Scientist: The target is a MIZ1 family protein from Nitrobacteraceae: MRTLIATKPFTYATRRLKAGDGFIVRSDKDSRVLVALGKAKAGVVKREMDGEDADLRSMRAEYERVLGKKPYHGWSSDQLLEKIVATQAGE

The starting nanobody, numbered sequentially along the chain, is: EVQLVESGGGLVQTGGSLRLSCTASGSLVYFSNIGWYRQVPGTQYELVAGIDKNRLIVYEDSVKGRFTISRDNAKNTLYLQMNSLKPEDTGMYYCAGTLRLSGAQSWGQGTQVTVSS

This is the structural model for those sequences.
């Protein structure tokens, strides 16, 4: 599967990409078009070992640091971030 | 705002190794992606290696197999292990990332890597 690195913000396949994001393209044509438009460049994408667990553990630790209480075990990293932001904005 | 500070650059001979460190002033969880960029004289900044919040690691083709990006979230630190260095790897290396909340990029000051023949 072909992989690219975004060099500027744009939307691809309903994902809002930011500069530095790696992503998988659906076709060789998309790859050529995105590179030609200057929106992406070639790169190798691989899965970070322990990345999801490490991200969740770190976000749970940040939640506990900011909120002073343990997070519910079923929350995702995105849910945790949302709660941290809500607390800092108005609690 | 999260500040980034690089260290570990220097002069090394071809075939040598260096390890770059990037220490953040806050948790790395606030970045949607974070990585290492380099600028060789007369060129644009190029992403060398990066990690995003979706657990994907990216490498520029020219460094695959020689460079390894890693992070230690407990220390708010991102690393770049650079092995089998070549003169073409010479440049200023920056730690930079995109913040989840604002979409803005935060950039370090850079650390020079010079690979001699």
């Amino acid at each position: 599967m072909r992989t690219l690195i975004a060099t500027k913000p744009f939307t691809y396949a309903t994902r809002r990409l930011k500069a530095g994001d790696g992503f998988i393209v659906r076709s060789d044509k998309d790859s050529r078009v995105l590179v030609a438009l200057g929106k992406a460049k070639a790169g190798v994408v691989k899965r970070e070992m322990d990345g999801e667990d490490a991200d969740l553990r770190s976000m749970r630790a940040e939640y506990e640091r900011v909120l002073g209480k343990k997070p519910y075990h079923g929350w995702s990293s995105d849910q945790l971030l949302e709660k941290i932001v809500a607390t800092q904005a108005g609690e | 705002e999260v500040q980034l500070v690089e260290s570990g650059g220097g002069l090394v001979q071809t075939g040598g190794s260096l390890r770059l460190s990037c220490t953040a002033s806050g948790s790395l969880v606030y970045f949607s992606n974070i990585g290492w960029y380099r600028q060789v004289p007369g060129t644009q900044y190029e992403l060398v290696a990066g990690i995003d919040k979706n657990r994907l690691i990216v490498y520029e083709d020219s460094v695959k197999g020689r460079f390894t990006i890693s992070r230690d979230n407990a220390k708010n630190t991102l690393y770049l292990q650079m092995n089998s260095l070549k003169p073409e790897d010479t440049g200023m290396y920056y730690c930079a990332g995109t913040l989840r909340l604002s979409g803005a990029q935060s950039w370090g000051q850079g650390t020079q890597v010079t690979v001699s023949s």

Colleague: All structures and outcomes here are computed predictions, with no experimental test behind them.

Scientist: The first trial changes the binder from N to D at position 33, K to H at 53 and L to M at 99. What happens?

Colleague: Predicted binding is about unchanged, so the start remains the incumbent. In CDR1, N33 hydrogen-bonds to target D21 and the A19 backbone, while K53 and L99 only graze the target. The variant has no reliable pose to explain the tie.

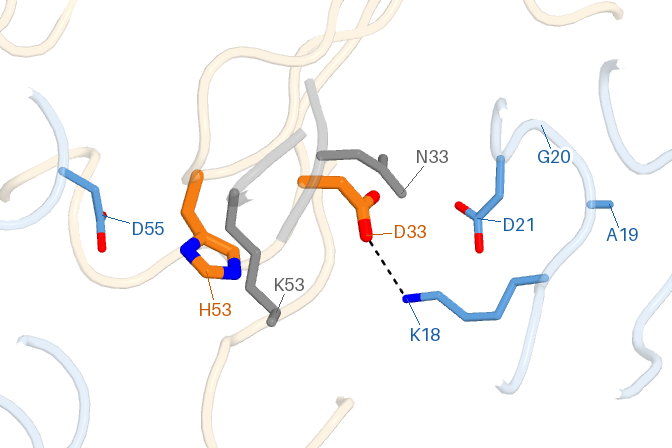
N to D at position 33 and K to H at 53 near target A19, D21 and D55, with old side chains gray, new ones orange and target residues blue. Only one of the repeated predictions is pictured each time, with dashes for its possible hydrogen bonds; some don't hold up in repeat predictions, and the text doesn't count them.

Scientist: And L to F at position 56, V to P at 58 and T to I at 98?

Colleague: They are predicted to impair binding. In CDR2, L56 and V58 rest on target V45; in CDR3, T98 hydrogen-bonds to the target's A19 backbone. The new placement is uncertain, but proline may distort the strand, and isoleucine lacks threonine's hydroxyl.

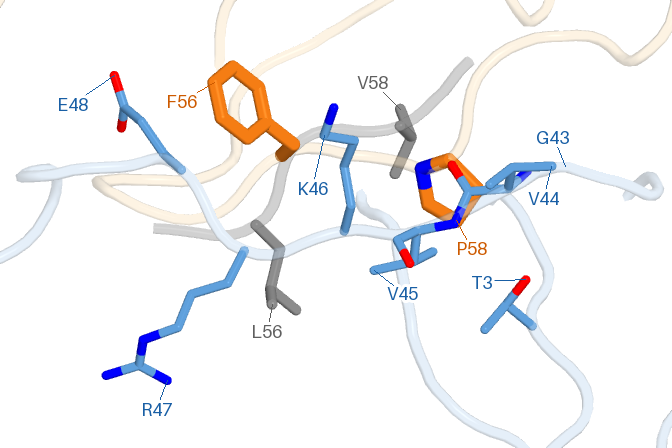
L to F at position 56 and V to P at 58, overlaid on the incumbent's pose near target V45.

Scientist: What about R to Y at position 55 and Y to E at 59?

Colleague: This pair is predicted to improve binding and becomes the incumbent. Y55 keeps the backbone hydrogen bond to target E48 and trades packing on E52 for A54. E59 keeps its backbone bond to target V44 and adds a salt bridge to K46. That charge pairing may help, though neither mutation is isolated.

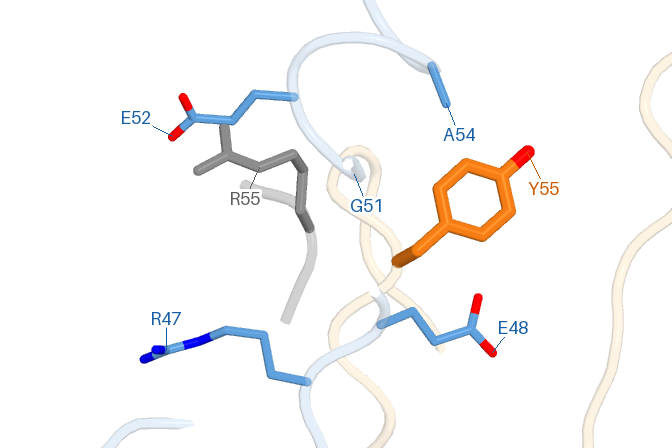
R to Y at position 55 beside target E48, G51 and A54.

Scientist: Next, Y to V at position 30, K to T at 53 and V to L at 58?

Colleague: Modelled binding is impaired, with no dependable pose. Y30 hydrogen-bonds to target E62 and lies against L81 and I84. Valine has neither the hydroxyl nor the reach, so it probably gives up both roles.

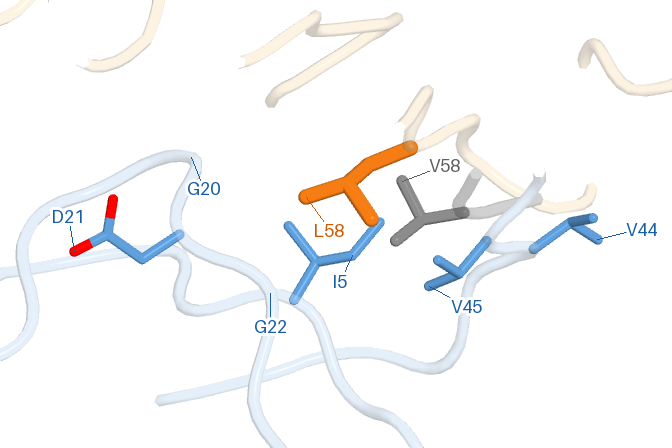
V to L at position 58 near target I5 and V45.

Scientist: V to Y at position 29, with L to Q at 56?

Colleague: That is predicted to impair binding severely. V29 fits against target S58, M59 and E62 on a helix, and L56 against V45 and R47. Tyrosine may crowd the helix, but the variant cannot be placed reliably.

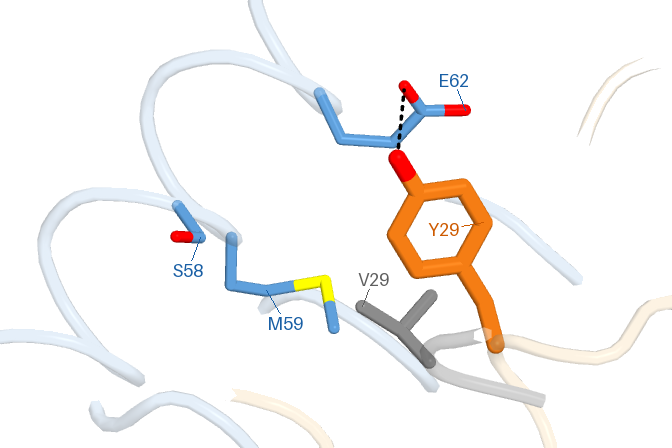
V to Y at position 29 beside target S58, M59 and E62.

Scientist: How about N to Y at position 33, L to D at 56 and V to P at 58?

Colleague: The prediction is impaired binding. The pose is unresolved, but a large ring replaces the small amide that bonds to target A19 and D21, and proline again enters the strand running alongside target V44 to K46.

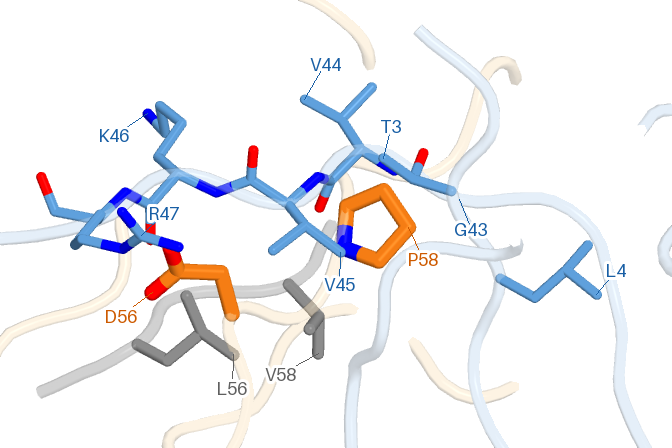
L to D at position 56 and V to P at 58, overlaid on the incumbent's pose near target V44 to R47.

Scientist: And S to K at position 27, N to F at 33 and K to R at 53?

Colleague: Together they are predicted to impair binding greatly. S27 touches target E62, yet offering that acid a lysine brings no trustworthy pose. Phenylalanine cannot make the side-chain hydrogen bonds of N33, which may contribute.

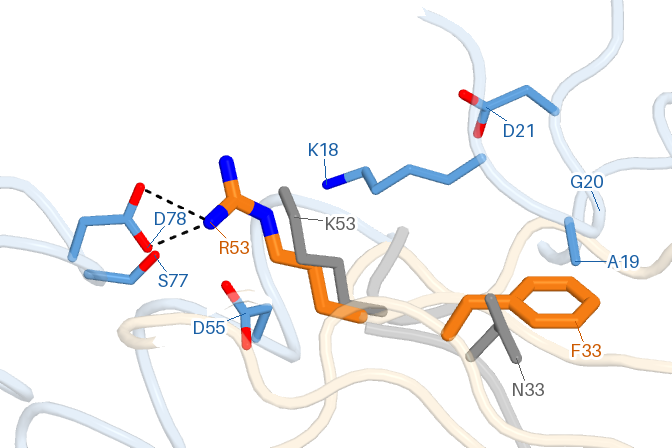
N to F at position 33 and K to R at 53 near target A19, D21 and D55.

Scientist: What of V to Y at position 29, L to H at 56 and L to D at 99?

Colleague: Predicted binding is badly impaired, and the placement is uncertain. Both trials with Y29 fare poorly, consistent with limited room against the target helix, although both also alter position 56.

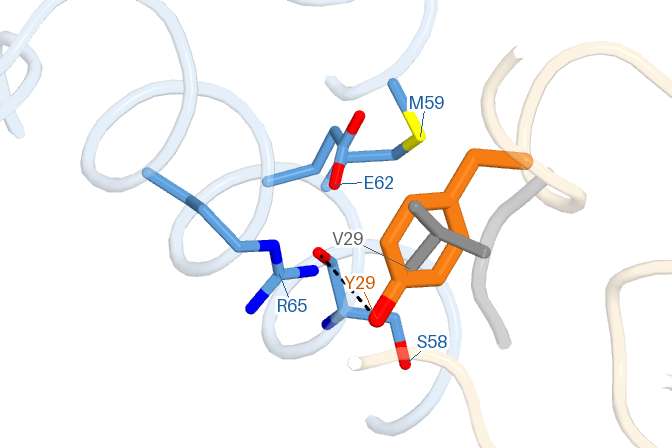
V to Y at position 29 near target S58, M59, E62 and R65.

Scientist: S to R at position 27, Y to L at 30 and V to G at 58?

Colleague: The set is predicted to impair binding sharply. No convincing pose emerges. Leucine cannot reproduce Y30's hydrogen bond to target E62, and glycine removes the side chain covering target I5 and V45.

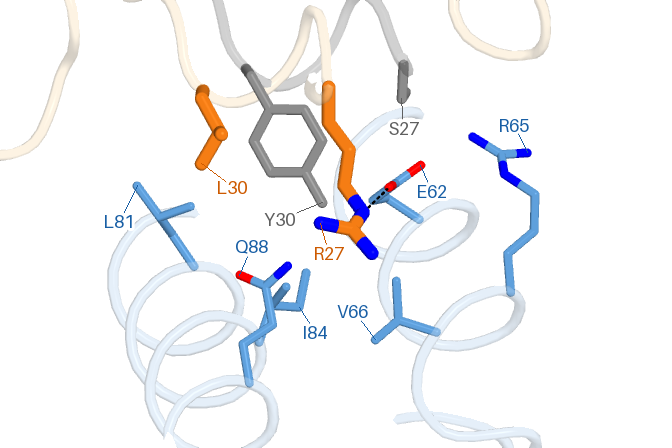
Y to L at position 30 and S to R at 27 near target E62, L81 and I84.

Scientist: Now K to H at position 53, I to Q at 57 and L to Q at 99?

Colleague: These are predicted to improve binding, and all three carry forward. Where K53 only brushed target D55, H53 packs and hydrogen-bonds there. Q57 keeps the backbone bond to target K46 and replaces packing on E48 with a hydrogen bond. Q99 remains peripheral, and binder Y55 loses its backbone bond to E48. Hydrogen-bond donors plausibly suit this acidic patch.

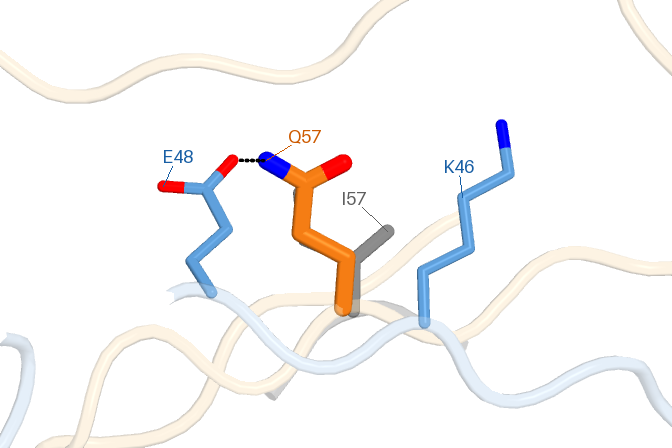
I to Q at position 57 beside target K46 and E48.

Scientist: Then N to I at position 54, Y to R at 55 and L to I at 56?

Colleague: Binding is predicted to improve, giving a new incumbent. I54 adds target G51 to the E52 contact N54 had. R55 keeps tyrosine's packing on target G51 and A54 and also reaches E48, where positive charge may be welcome. I56 sits more loosely on target V45 and R47 than leucine did.

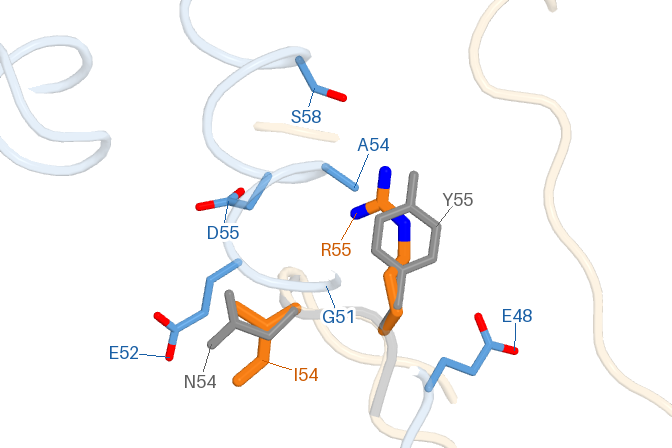
Y to R at position 55 and N to I at 54 near target E48, G51, E52 and A54.

Scientist: What about R to N at position 55 and R to S at 100?

Colleague: They are predicted to impair binding heavily, leaving no credible pose. In CDR3, R100 forms salt bridges with target D55 and D78, hydrogen-bonds to S77 and lies on L81. Serine is too short and uncharged to replace that network, though losing binder R55 could matter too.

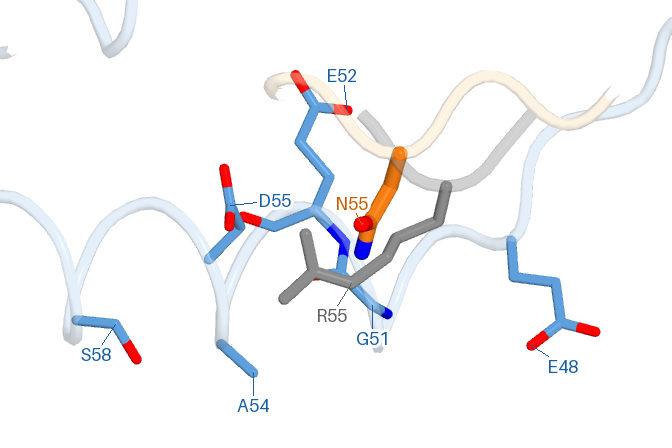
R to N at position 55 near target E48, G51 and A54.

Scientist: Y to H at position 30, R to F at 55 and T to I at 98?

Colleague: Expected binding is strongly impaired. The mutations disturb three sites: Y30 on target E62, L81 and I84, R55 on E48, and T98 on K18 and A19. Without a settled pose, the cause stays unclear.

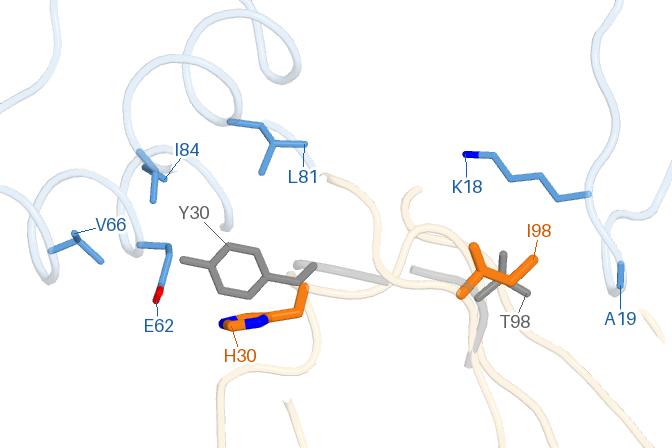
Y to H at position 30 and T to I at 98, overlaid on the incumbent's pose near target A19, E62 and L81.

Scientist: And N to A at position 33 with G to T at 103?

Colleague: This is predicted to impair binding markedly, with an uncertain pose. Alanine removes the amide that bonds to target A19 and D21. G103 hardly reaches target K18, but replacing glycine could reshape CDR3.

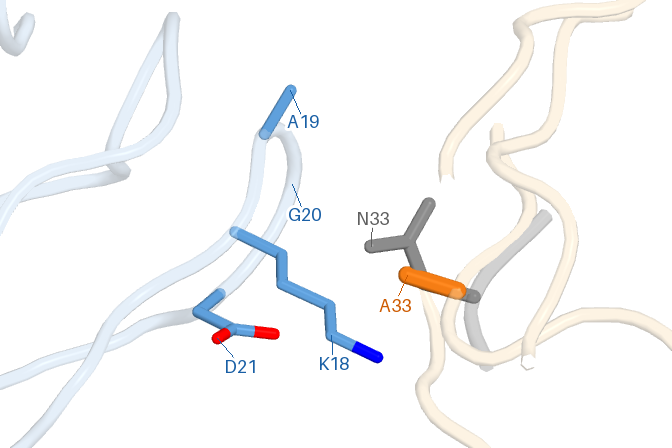
N to A at position 33 beside target A19, G20 and D21.

Scientist: How do Y to K at position 30, E to I at 59 and Q to W at 105 fare?

Colleague: They are predicted to impair binding substantially. K30 bonds to target Q88, abandoning E62, L81 and I84. I59 retains the backbone bond to target V44 but loses packing there and the K46 salt bridge. W105, like glutamine, only skims target A19. Binder N33 also loses its A19 bond, and a few new contacts elsewhere apparently do not compensate.

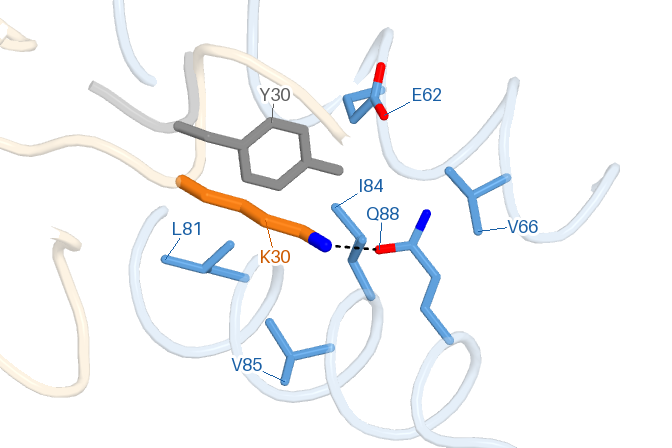
Y to K at position 30 near target E62, L81, I84 and Q88.

Scientist: I to N at position 54 and I to T at 56?

Colleague: The pair is predicted to improve binding and takes over as incumbent. N54 keeps only the contact with target E52, while T56 packs against R47, which isoleucine merely brushed. Polar side chains may suit these charged neighbours. However, binder Q57 loses its bond to E48 and R100 its bridge to D78, so contacts do not fully explain the gain.

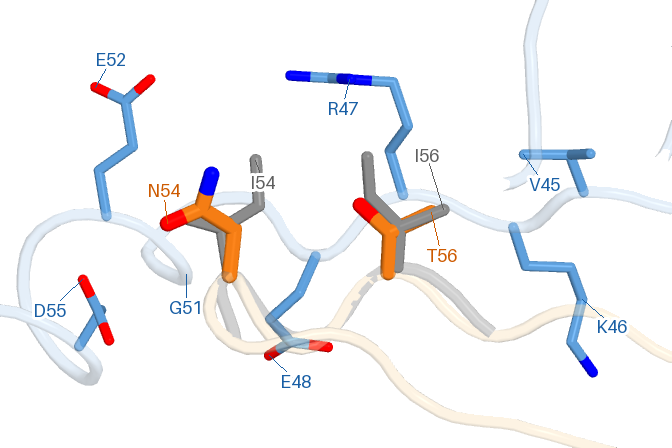
I to N at position 54 and I to T at 56 near target R47 and E52.

Scientist: What about T to L at position 56 and Q to I at 57?

Colleague: Restoring those starting residues is predicted to impair binding greatly. L56 packs on target V45 instead of R47, and I57 adds packing on K46 and E48. Meanwhile binder H53 loses target D55, and N54 loses E52. The hydrophobic pair may shift CDR2 at its neighbours' expense.

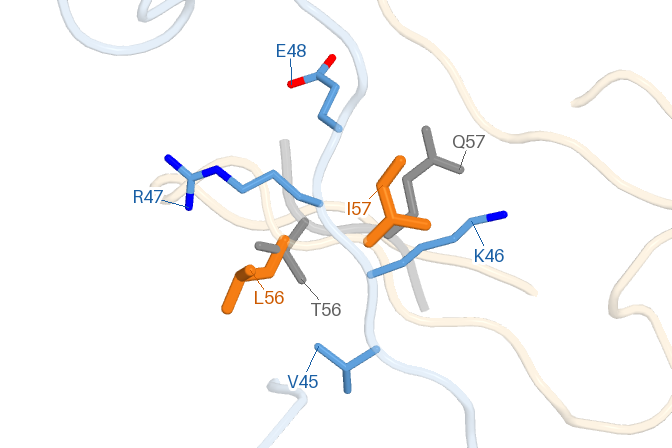
Q to I at position 57 and T to L at 56 along target V45 to E48.

Scientist: V to T at position 29, V to A at 58 and E to R at 59?

Colleague: Modelled binding is severely impaired, with no reliable placement. Threonine adds polarity against target M59, alanine offers less to I5, and arginine puts positive charge near K46. Any of these could contribute.

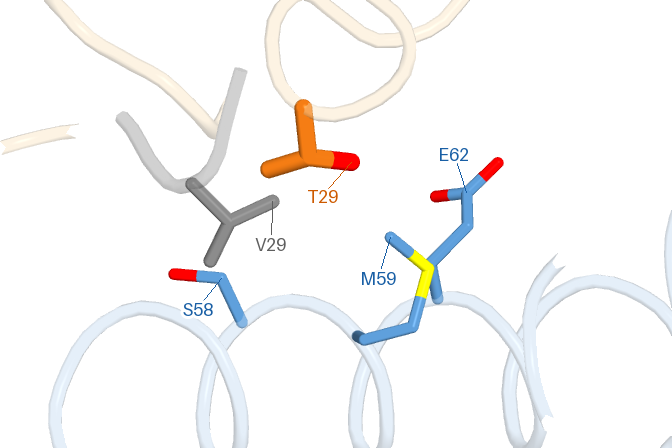
V to T at position 29 beside target S58, M59 and E62.

Scientist: And Y to K at position 30 with E to S at 59?

Colleague: These are predicted to impair binding sharply. K30 again exchanges tyrosine's contacts for target Q88. S59 keeps the backbone bond to target V44 but loses the packing. Binder T98 loses its bond to A19, and R100 its bonds to K18 and S77, though it regains D78. Both K30 variants also weaken contacts with the target's K18 and A19 loop, suggesting that Y30 helps position the whole binder.

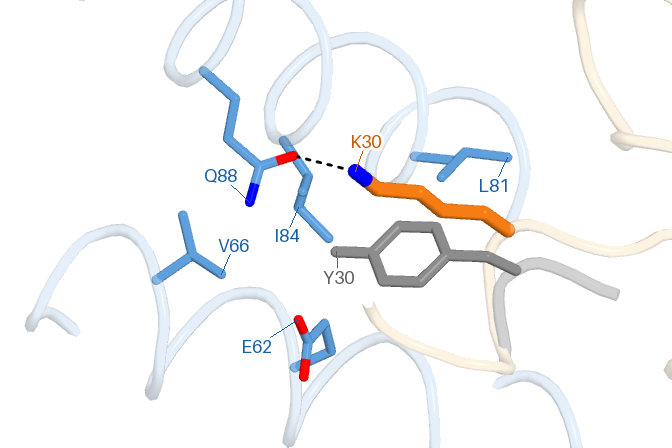
Y to K at position 30 near target E62, V66, L81 and Q88.

Scientist: Which design is best overall?

Colleague: The incumbent from trial 16: EVQLVESGGGLVQTGGSLRLSCTASGSLVYFSNIGWYRQVPGTQYELVAGIDHNRTQVEEDSVKGRFTISRDNAKNTLYLQMNSLKPEDTGMYYCAGTQRLSGAQSWGQGTQVTVSS

It differs from the start by K to H at position 53, L to T at 56, I to Q at 57, Y to E at 59 and L to Q at 99. Its predicted binding is far better, with moderate confidence in the interface.

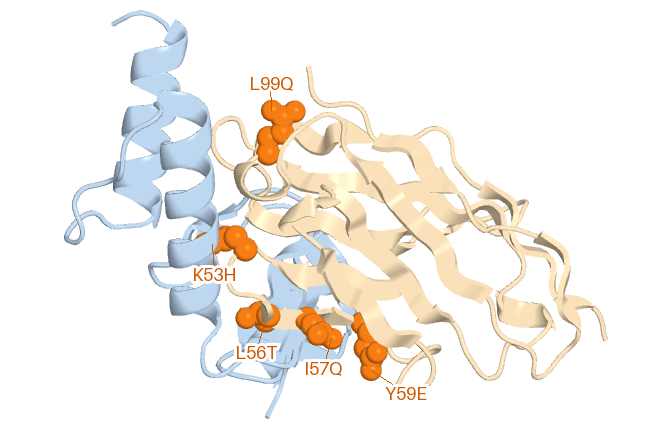
The final complex, with the target pale blue, the binder pale orange and side chains that differ from the start as orange spheres.

Scientist: So what does this target want from a binder?

Colleague: The predictions favor a compact V29 and an aromatic, hydrogen-bonding Y30 against the target helices, with R100 pairing with target D55 and L101 covering L81 and V85. Small polar N33 and T98 suit the target's A19 backbone. In CDR2, they favor H53 at target D55, R55 near E48, and polar T56 and Q57. Binder Q57 and E59 make backbone bonds to target K46 and V44, while V58 covers I5.

They disfavor rings at 29 or 33, replacing Y30, V58 or R100, and the leucine and isoleucine pair at 56 and 57. Since every trial combines mutations, each single-position preference remains an inference.